Designing a minibinder against a hemerythrin domain-containing protein from Rhodocyclales

Target sequence: MEAQELLEDMHRRCDDLLMSLDSFVQREAWPEAETTYGRLRTSMRAHFEAEEEELFPAFERQAYVNATSTAIMRREHQRMNAMMDHMGGAIAVCDVVSYLNESVRLRSLLTQHARKEDFLMDAVFGVATQASDRHLA

Starting binder sequence: MSLTKKQALEKLKAAKERLQKIYDKEKEKLKGTPDAPSVMEFMEDVIKSIQKIYDEVKKMPDD

Structure prediction before any mutation:
Amino acid sequence: MEAQELLEDMHRRCDDLLMSLDSFVQREAWPEAETTYGRLRTSMRAHFEAEEEELFPAFERQAYVNATSTAIMRREHQRMNAMMDHMGGAIAVCDVVSYLNESVRLRSLLTQHARKEDFLMDAVFGVATQASDRHLA
Amino acid sequence: MSLTKKQALEKLKAAKERLQKIYDKEKEKLKGTPDAPSVMEFMEDVIKSIQKIYDEVKKMPDD
């Protein structure tokens, strides 16, 4: 229960930072974009580390959550990290189009990832999931 | 939190039923969207895993 609240708070923070970053890039506010990108990467790293170090092992301790489910979730973290690296590269060269193309893909994967994660949370802890978080993309 | 076999089966069945309802709602909501195949396949696999464990627990001794 408390882990679910913490996870939801981390999702909201990362989403807020991504929305701000998109806005700064669209307005070509590059110094603000660089700063916001750094904050996003820090927050997203903390988020993924908490999930991989604490949440996913808790899922894996439930016999009916097989290792394939959490392997998929870990792979999605790797893909999202790669997308954010590409966004950082686009920001560094002031390339709005490349940034936005990757940011759209990141939002889509984040939405899918959050839905899968909420489903696992319900499967493991029996907590009703919040459908509103699935609208992030 | 020591569970009897009966209590474990009841919890697994209830969890499956709850997740099936969520799955059915998400399937209708996502129908035709690009997100649907990946999300639905993942949810289906989770539900199948619960059923597999239910079947395994049901085979265990009642004591």

Nothing here has been tested in a laboratory, so all structures and all effects on binding are computed predictions.

Trial 1. Problem: What does I50V, which shortens a side chain in the binder's second helix, do to the starting design? Solution: It is predicted to be harmless, with no real gain either. Ile50 packs against the target's Tyr64, and valine, still branched and nonpolar, does the same. The extra carbon appears dispensable. The starting design remains the incumbent, the best design so far.

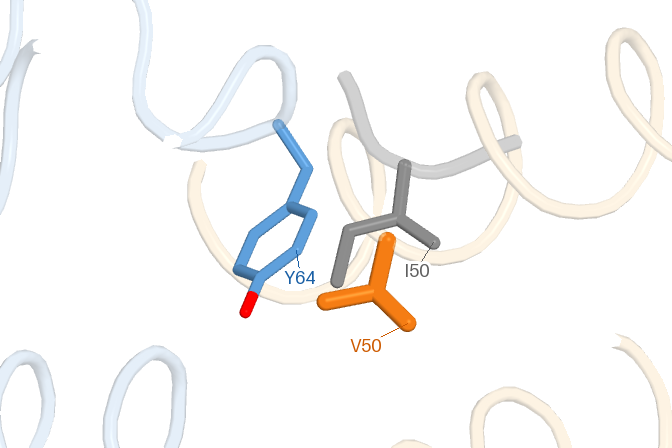
I50V beside the target's Tyr64, with the old side chain in gray, the new one in orange and target residues in blue. Here and below, any dashes link polar atoms that lie close in one sampled model; only those that persist from model to model count as bonds in the text.

Trial 2. Problem: How does the incumbent respond to V46W, one turn earlier in that helix? Solution: The prediction is that it is very harmful. The binder's Val46 rests against the target's Phe119, whereas with tryptophan the binder has no reliable placement on the target. A plausible inference is that a double ring cannot fit in the space valine occupies. Val46 stays.

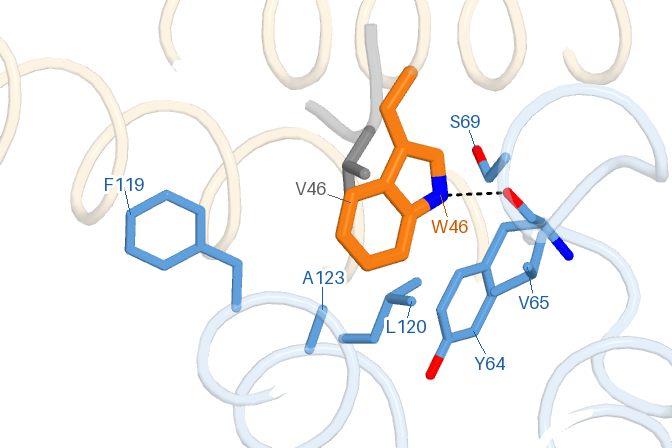
V46W with surrounding target residues, including Tyr64, Phe119 and Leu120.

Trial 3. Problem: What follows from F42S, which puts a small polar group in the binder's second helix? Solution: This mutation is predicted to be severely harmful. Phe42 lies among the target's Ser69, Ile72, Met73, Lys116 and Leu120, a largely nonpolar patch. The serine variant yields no trustworthy bound structure, probably because so short a side chain leaves that patch uncovered. The incumbent is unchanged.

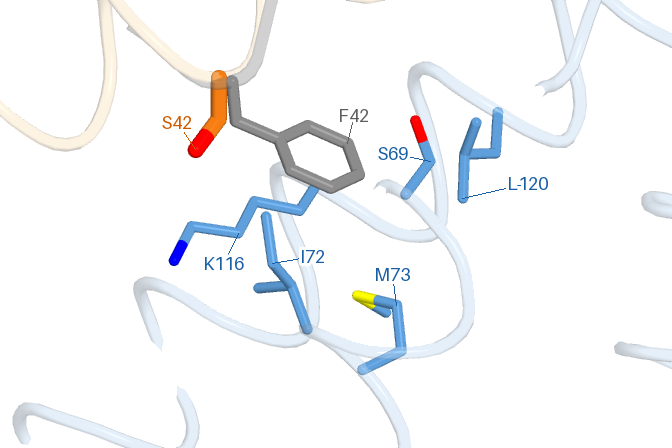
F42S, laid onto the earlier design's pose, with the target's Ser69, Ile72, Met73, Lys116 and Leu120.

Trial 4. Problem: In the binder's first helix, what is the effect of trading a charge for a ring with R18F? Solution: The trade is predicted to be helpful. Arg18 donates a hydrogen bond to the backbone of the target's Asp122. Phenylalanine instead packs against Asp122, Gly126 and Val127, and the binder's Ala15 also meets Val127. Covering this surface with a nonpolar group seems worth more than the hydrogen bond. The R18F design becomes the incumbent.

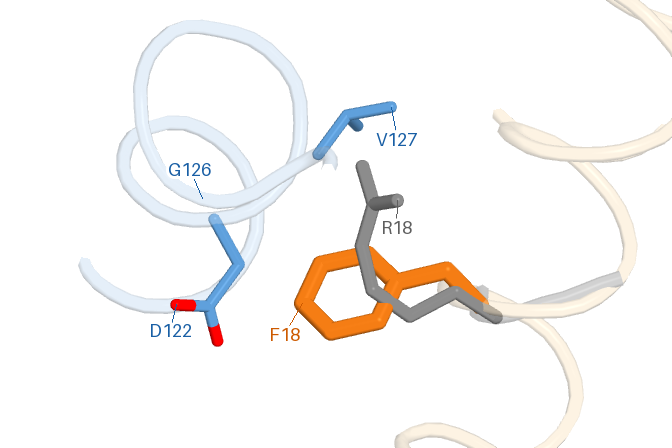
R18F with the target's Asp122, Gly126 and Val127.

Trial 5. Problem: How does I53Y, late in the binder's second helix, compare with the incumbent? Solution: A helpful effect is predicted. Both isoleucine and tyrosine pack against the target's Ala63 and Tyr64, so the contacts alone do not explain the gain. The broad aromatic ring may cover these loop residues more fully. I53Y joins R18F in the incumbent.

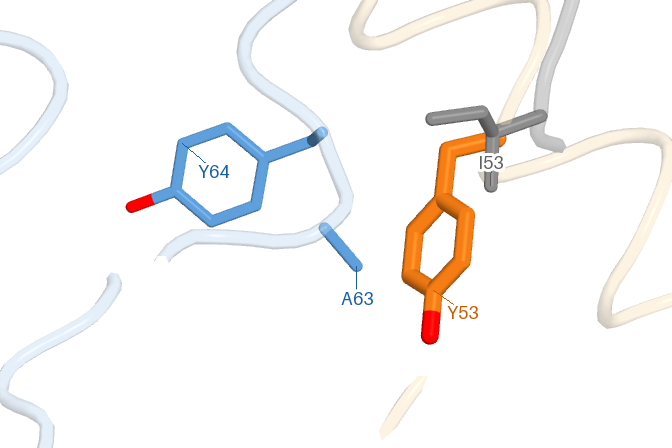
I53Y with the target's Ala63 and Tyr64.

Trial 6. Problem: What happens when binder position 42 receives leucine, in F42L? Solution: It is predicted to be highly harmful. Leucine keeps the target's Ser69, Lys116 and Leu120 but loses Ile72 and Met73. The binder's Val39 picks up the target's Lys116, while its Glu26 loses a salt bridge to the target's Arg115 and its Ser38 a hydrogen bond to the target's Gln112. Taken with the serine result, this suggests the site needs phenylalanine's size and shape as well as its nonpolar character. Phe42 is retained.

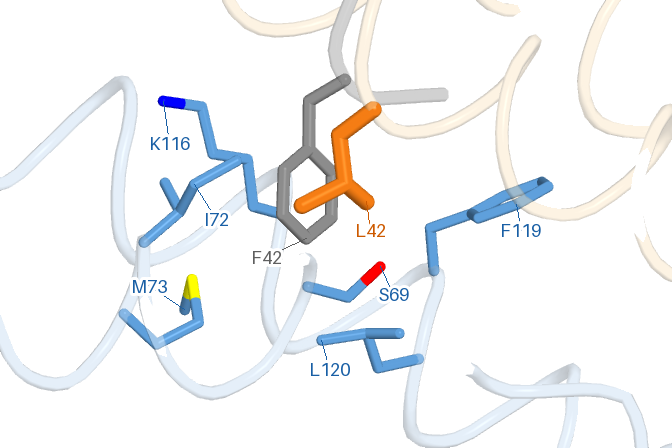
F42L with target residues including Ser69, Ile72, Met73, Lys116 and Leu120.

Trial 7. Problem: What comes of A15K, which places a long, charged side chain in the binder's first helix? Solution: The mutation is predicted to be helpful. Ala15 has no consistent target contact in the incumbent. Lysine packs against the target's Tyr64 and forms a hydrogen bond to the backbone of its Ala123. It probably gains by using both parts of its side chain, the carbon stem for packing and the amino tip for bonding. The incumbent now carries A15K, R18F and I53Y.

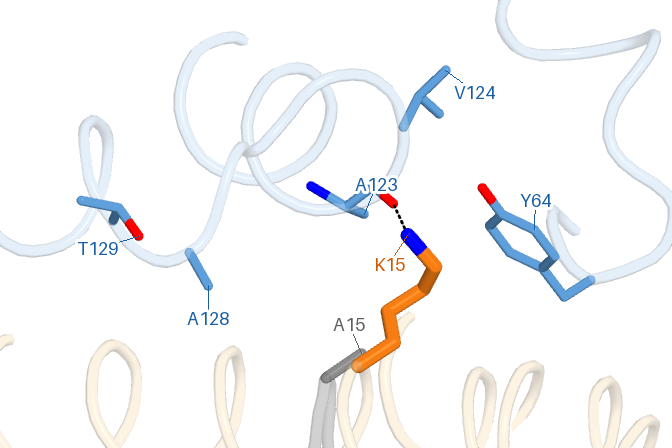
A15K with target residues including Tyr64, Ala123 and Val124.

Trial 8. Problem: How does the design fare with K25L, farther along the binder's first helix? Solution: This one is predicted to be neutral. Neither lysine nor leucine keeps up a contact with the target here. A nonpolar side chain presumably earns little without a surface to bury against, and Lys25 stays.

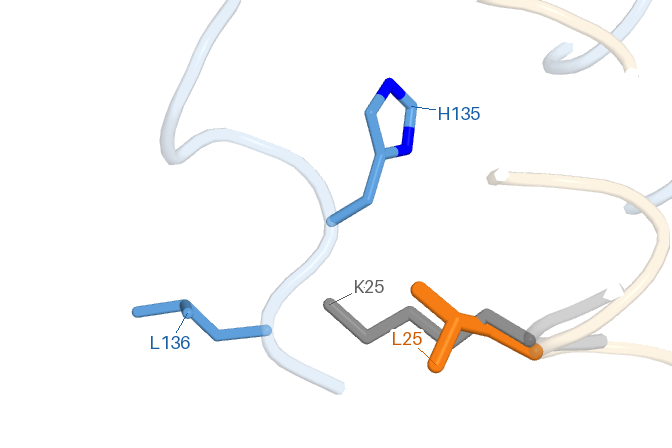
K25L with the target's His135 and Leu136.

Trial 9. Problem: What does removing the neighboring negative charge with E26Q do? Solution: It is predicted to be harmless, though no improvement. The binder's Glu26 forms a salt bridge with the target's Arg115, and glutamine replaces it with a hydrogen bond to the same residue. A neutral polar partner apparently serves about as well as a charged one. The incumbent keeps Glu26.

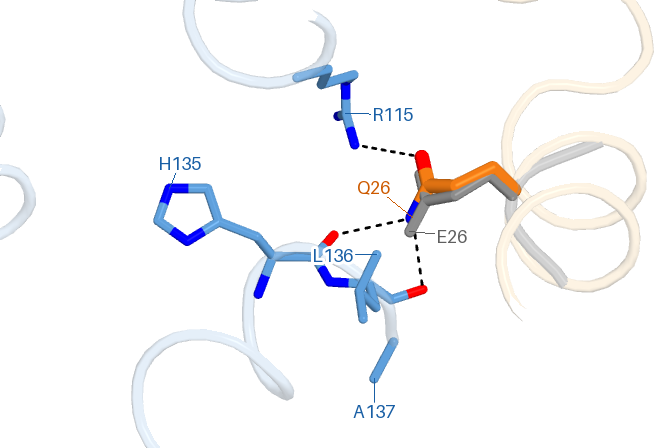
E26Q with target residues including Arg115.

Trial 10. Problem: What is the result of K15P, another change at binder position 15? Solution: A strongly harmful effect is predicted. Lysine's packing on the target's Tyr64 and its hydrogen bond to Ala123 give way to a faint brush with Ala123. The binder's Leu30 leaves the target's Arg115, and its Ser49 loses a hydrogen bond to the target's Asn66 backbone, although its Val46 gains the target's Leu120. Proline lacks the backbone NH that a helix uses, so distortion may compound the lost contacts. Lys15 remains.

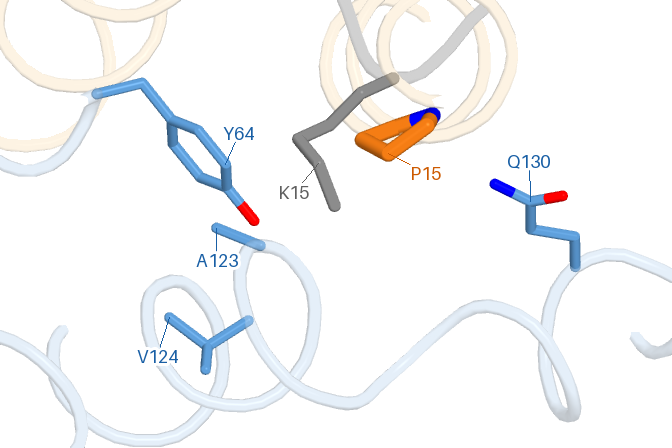
K15P with target residues including Tyr64, Ala123 and Val124.

Trial 11. Problem: How does M43Q, a polar substitution in the binder's second helix, turn out? Solution: The prediction calls it harmless and essentially level with the incumbent. Met43 packs against the target's Phe119, and so does glutamine. The two have similar reach, which may matter more here than polarity. The mutation is not carried forward.

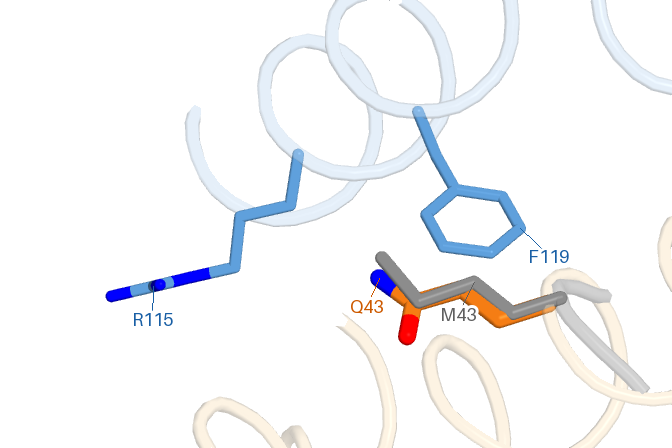
M43Q with the target's Arg115 and Phe119.

Trial 12. Problem: What does L19S, a smaller residue in the binder's first helix, bring? Solution: It is predicted to be harmful. Leu19 spans the target's Phe119, Asp122 and Ala123, while serine reaches only Phe119. The binder's Lys15 gains a hydrogen bond to the target's Val124 backbone and its Val46 meets the target's Leu120, but these apparently cannot make up for the lost nonpolar packing. Leu19 is kept.

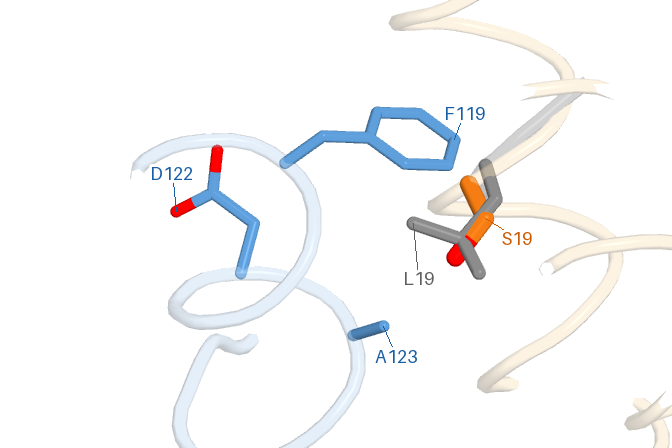
L19S with the target's Phe119, Asp122 and Ala123.

Trial 13. Problem: What happens when S49G removes a side chain from the binder's second helix? Solution: Its predicted effect is neutral. Ser49 makes hydrogen bonds to the backbone of the target's Tyr64 and Asn66, whereas glycine only grazes Tyr64. These bonds may add little overall, since water can also satisfy the backbone of a loop. The incumbent stands.

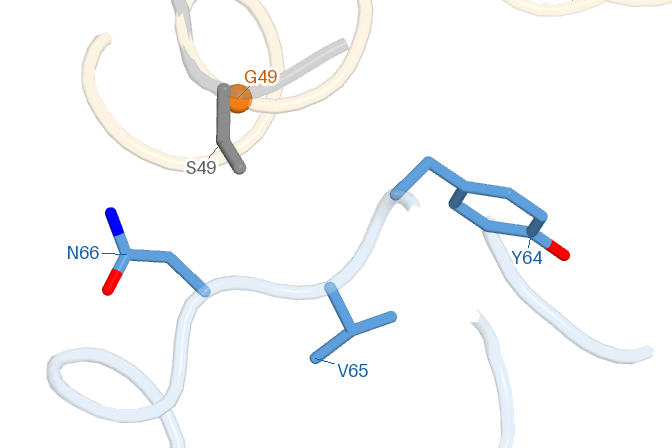
S49G with the target's Tyr64, Val65 and Asn66.

Trial 14. Problem: How does the binder's second helix respond to V39P? Solution: The change is predicted to be very harmful. Val39 packs against the target's Gln112 and Arg115, and proline shifts to Arg115 and Lys116. The binder's Asp35 loses its hydrogen bonds to the target's Ser108 and Gln112, and its Leu30 parts from the target's Arg115. Losses beyond the mutated site suggest that proline bends or displaces this stretch of helix. Val39 stays.

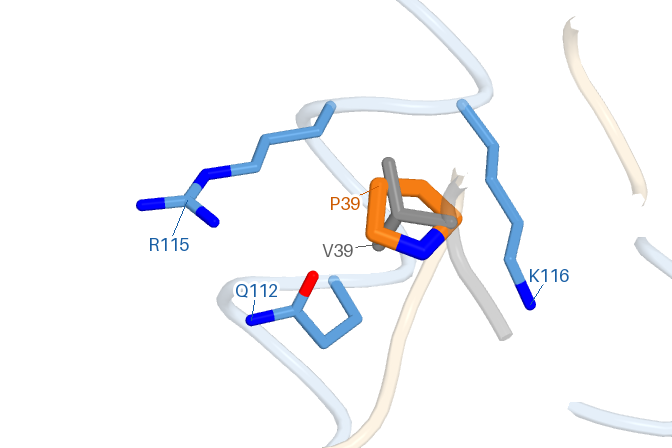
V39P with the target's Gln112, Arg115 and Lys116.

Trial 15. Problem: What does S49N, an amide at binder position 49, do to the incumbent? Solution: It is predicted to be harmless, without being a gain. Asparagine gives up serine's hydrogen bonds to the backbone of the target's Tyr64 and Asn66 and simply rests against Asn66. As with glycine, those bonds appear expendable. Ser49 is retained.

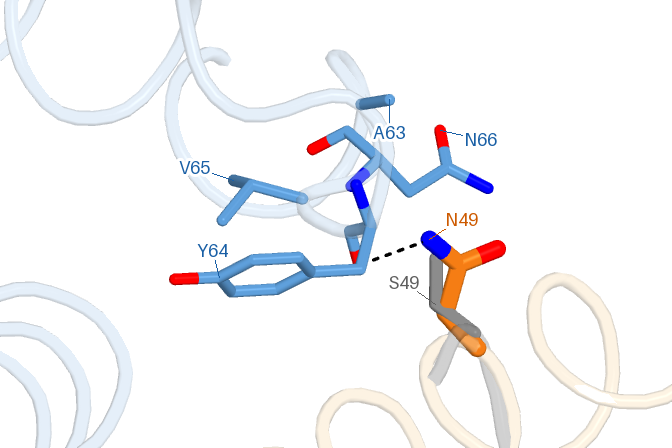
S49N with the target's Ala63, Tyr64, Val65 and Asn66.

Trial 16. Problem: And what of a negative charge at the same position, with S49D? Solution: A neutral outcome is predicted. Aspartate likewise exchanges serine's hydrogen bonds for packing against the target's Asn66. Since glycine, asparagine and aspartate all roughly match serine, this position seems indifferent among small side chains. The incumbent is unchanged.

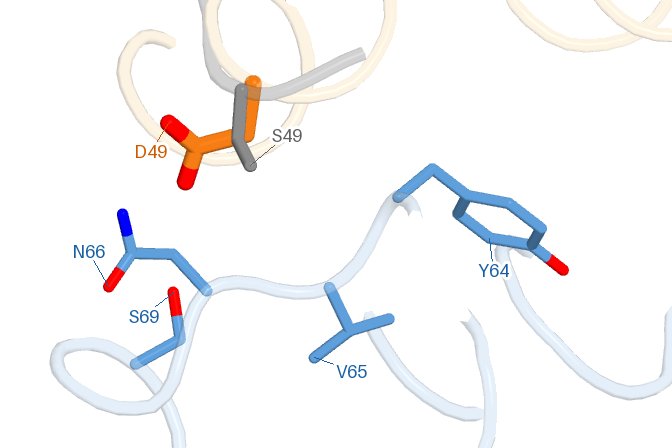
S49D with the target's Tyr64, Val65, Asn66 and Ser69.

Trial 17. Problem: How does D35Q, early in the binder's second helix, perform? Solution: The mutation is predicted to be harmless, leaving the design about where it was. Asp35 forms hydrogen bonds to the target's Ser108 and Gln112 and packs against Gln112, while glutamine keeps only the packing. Those bonds therefore seem minor, and their loss is unlikely to explain the V39P result by itself. Asp35 stays.

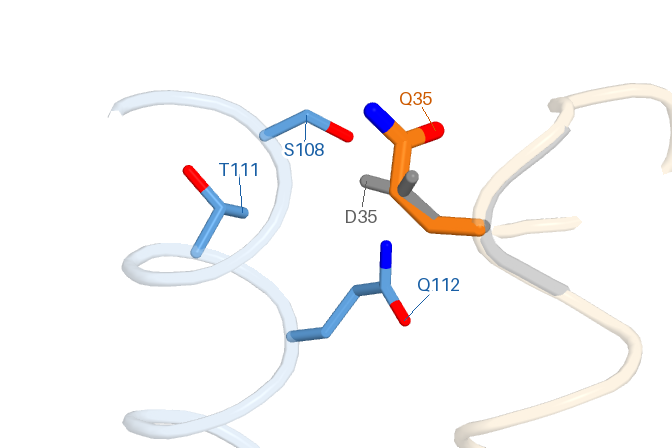
D35Q with the target's Ser108, Thr111 and Gln112.

Trial 18. Problem: What follows when F18M swaps the ring at binder position 18 for a flexible chain? Solution: The swap is predicted to be neutral. Phe18 packs against the target's Asp122 and Gly126 in the incumbent, and methionine keeps both while also reaching Ala128. The earlier gain over arginine thus probably reflects nonpolar bulk and does not depend on an aromatic ring. Phe18 remains.

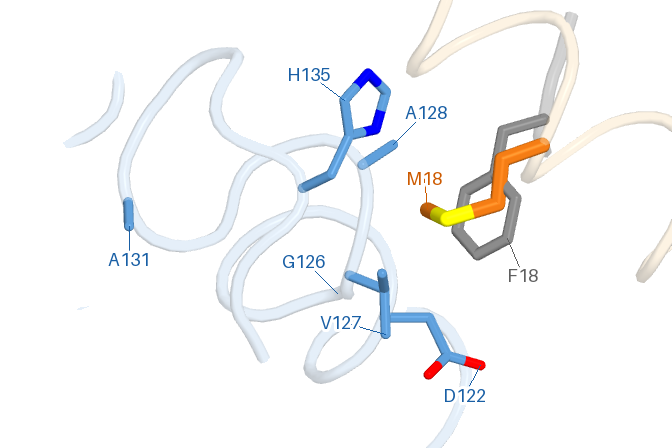
F18M with target residues including Asp122, Gly126 and Ala128.

The best design overall carries A15K, R18F and I53Y. It is predicted to bind far better than the starting design, and its interface is modelled with confidence.

Final binder sequence: MSLTKKQALEKLKAKKEFLQKIYDKEKEKLKGTPDAPSVMEFMEDVIKSIQKYYDEVKKMPDD

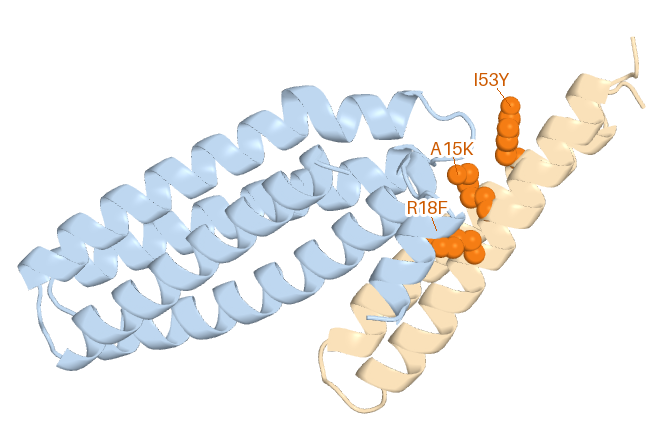
The whole final complex, with the target in pale blue, the binder in pale orange and the side chains that differ from the start as orange spheres.

What does this target want from a binder? The predictions favor well-fitted nonpolar packing from two intact helices. Binder position 42 calls for phenylalanine against the target's Ile72, Met73 and Leu120, as neither serine nor leucine can stand in. Around the target's Phe119, the predictions favor leucine over serine at binder position 19 and compact valine over tryptophan at 46.

They also reward side chains that extend this coverage: a sizable nonpolar residue, phenylalanine or methionine, at binder position 18 against the target's Asp122 and Gly126; tyrosine at 53 against the target's Ala63 and Tyr64; and lysine at 15, reaching the target's Tyr64 and the backbone of its Ala123. Binder positions 25, 26, 35, 43, 49 and 50 tolerate the substitutions tried, each on its own, even where a hydrogen bond or salt bridge is given up. The changes to avoid, according to the predictions, are shrinking the binder's Phe42 or Leu19, putting a bulky ring at position 46, and placing proline in the helices at 15 or 39.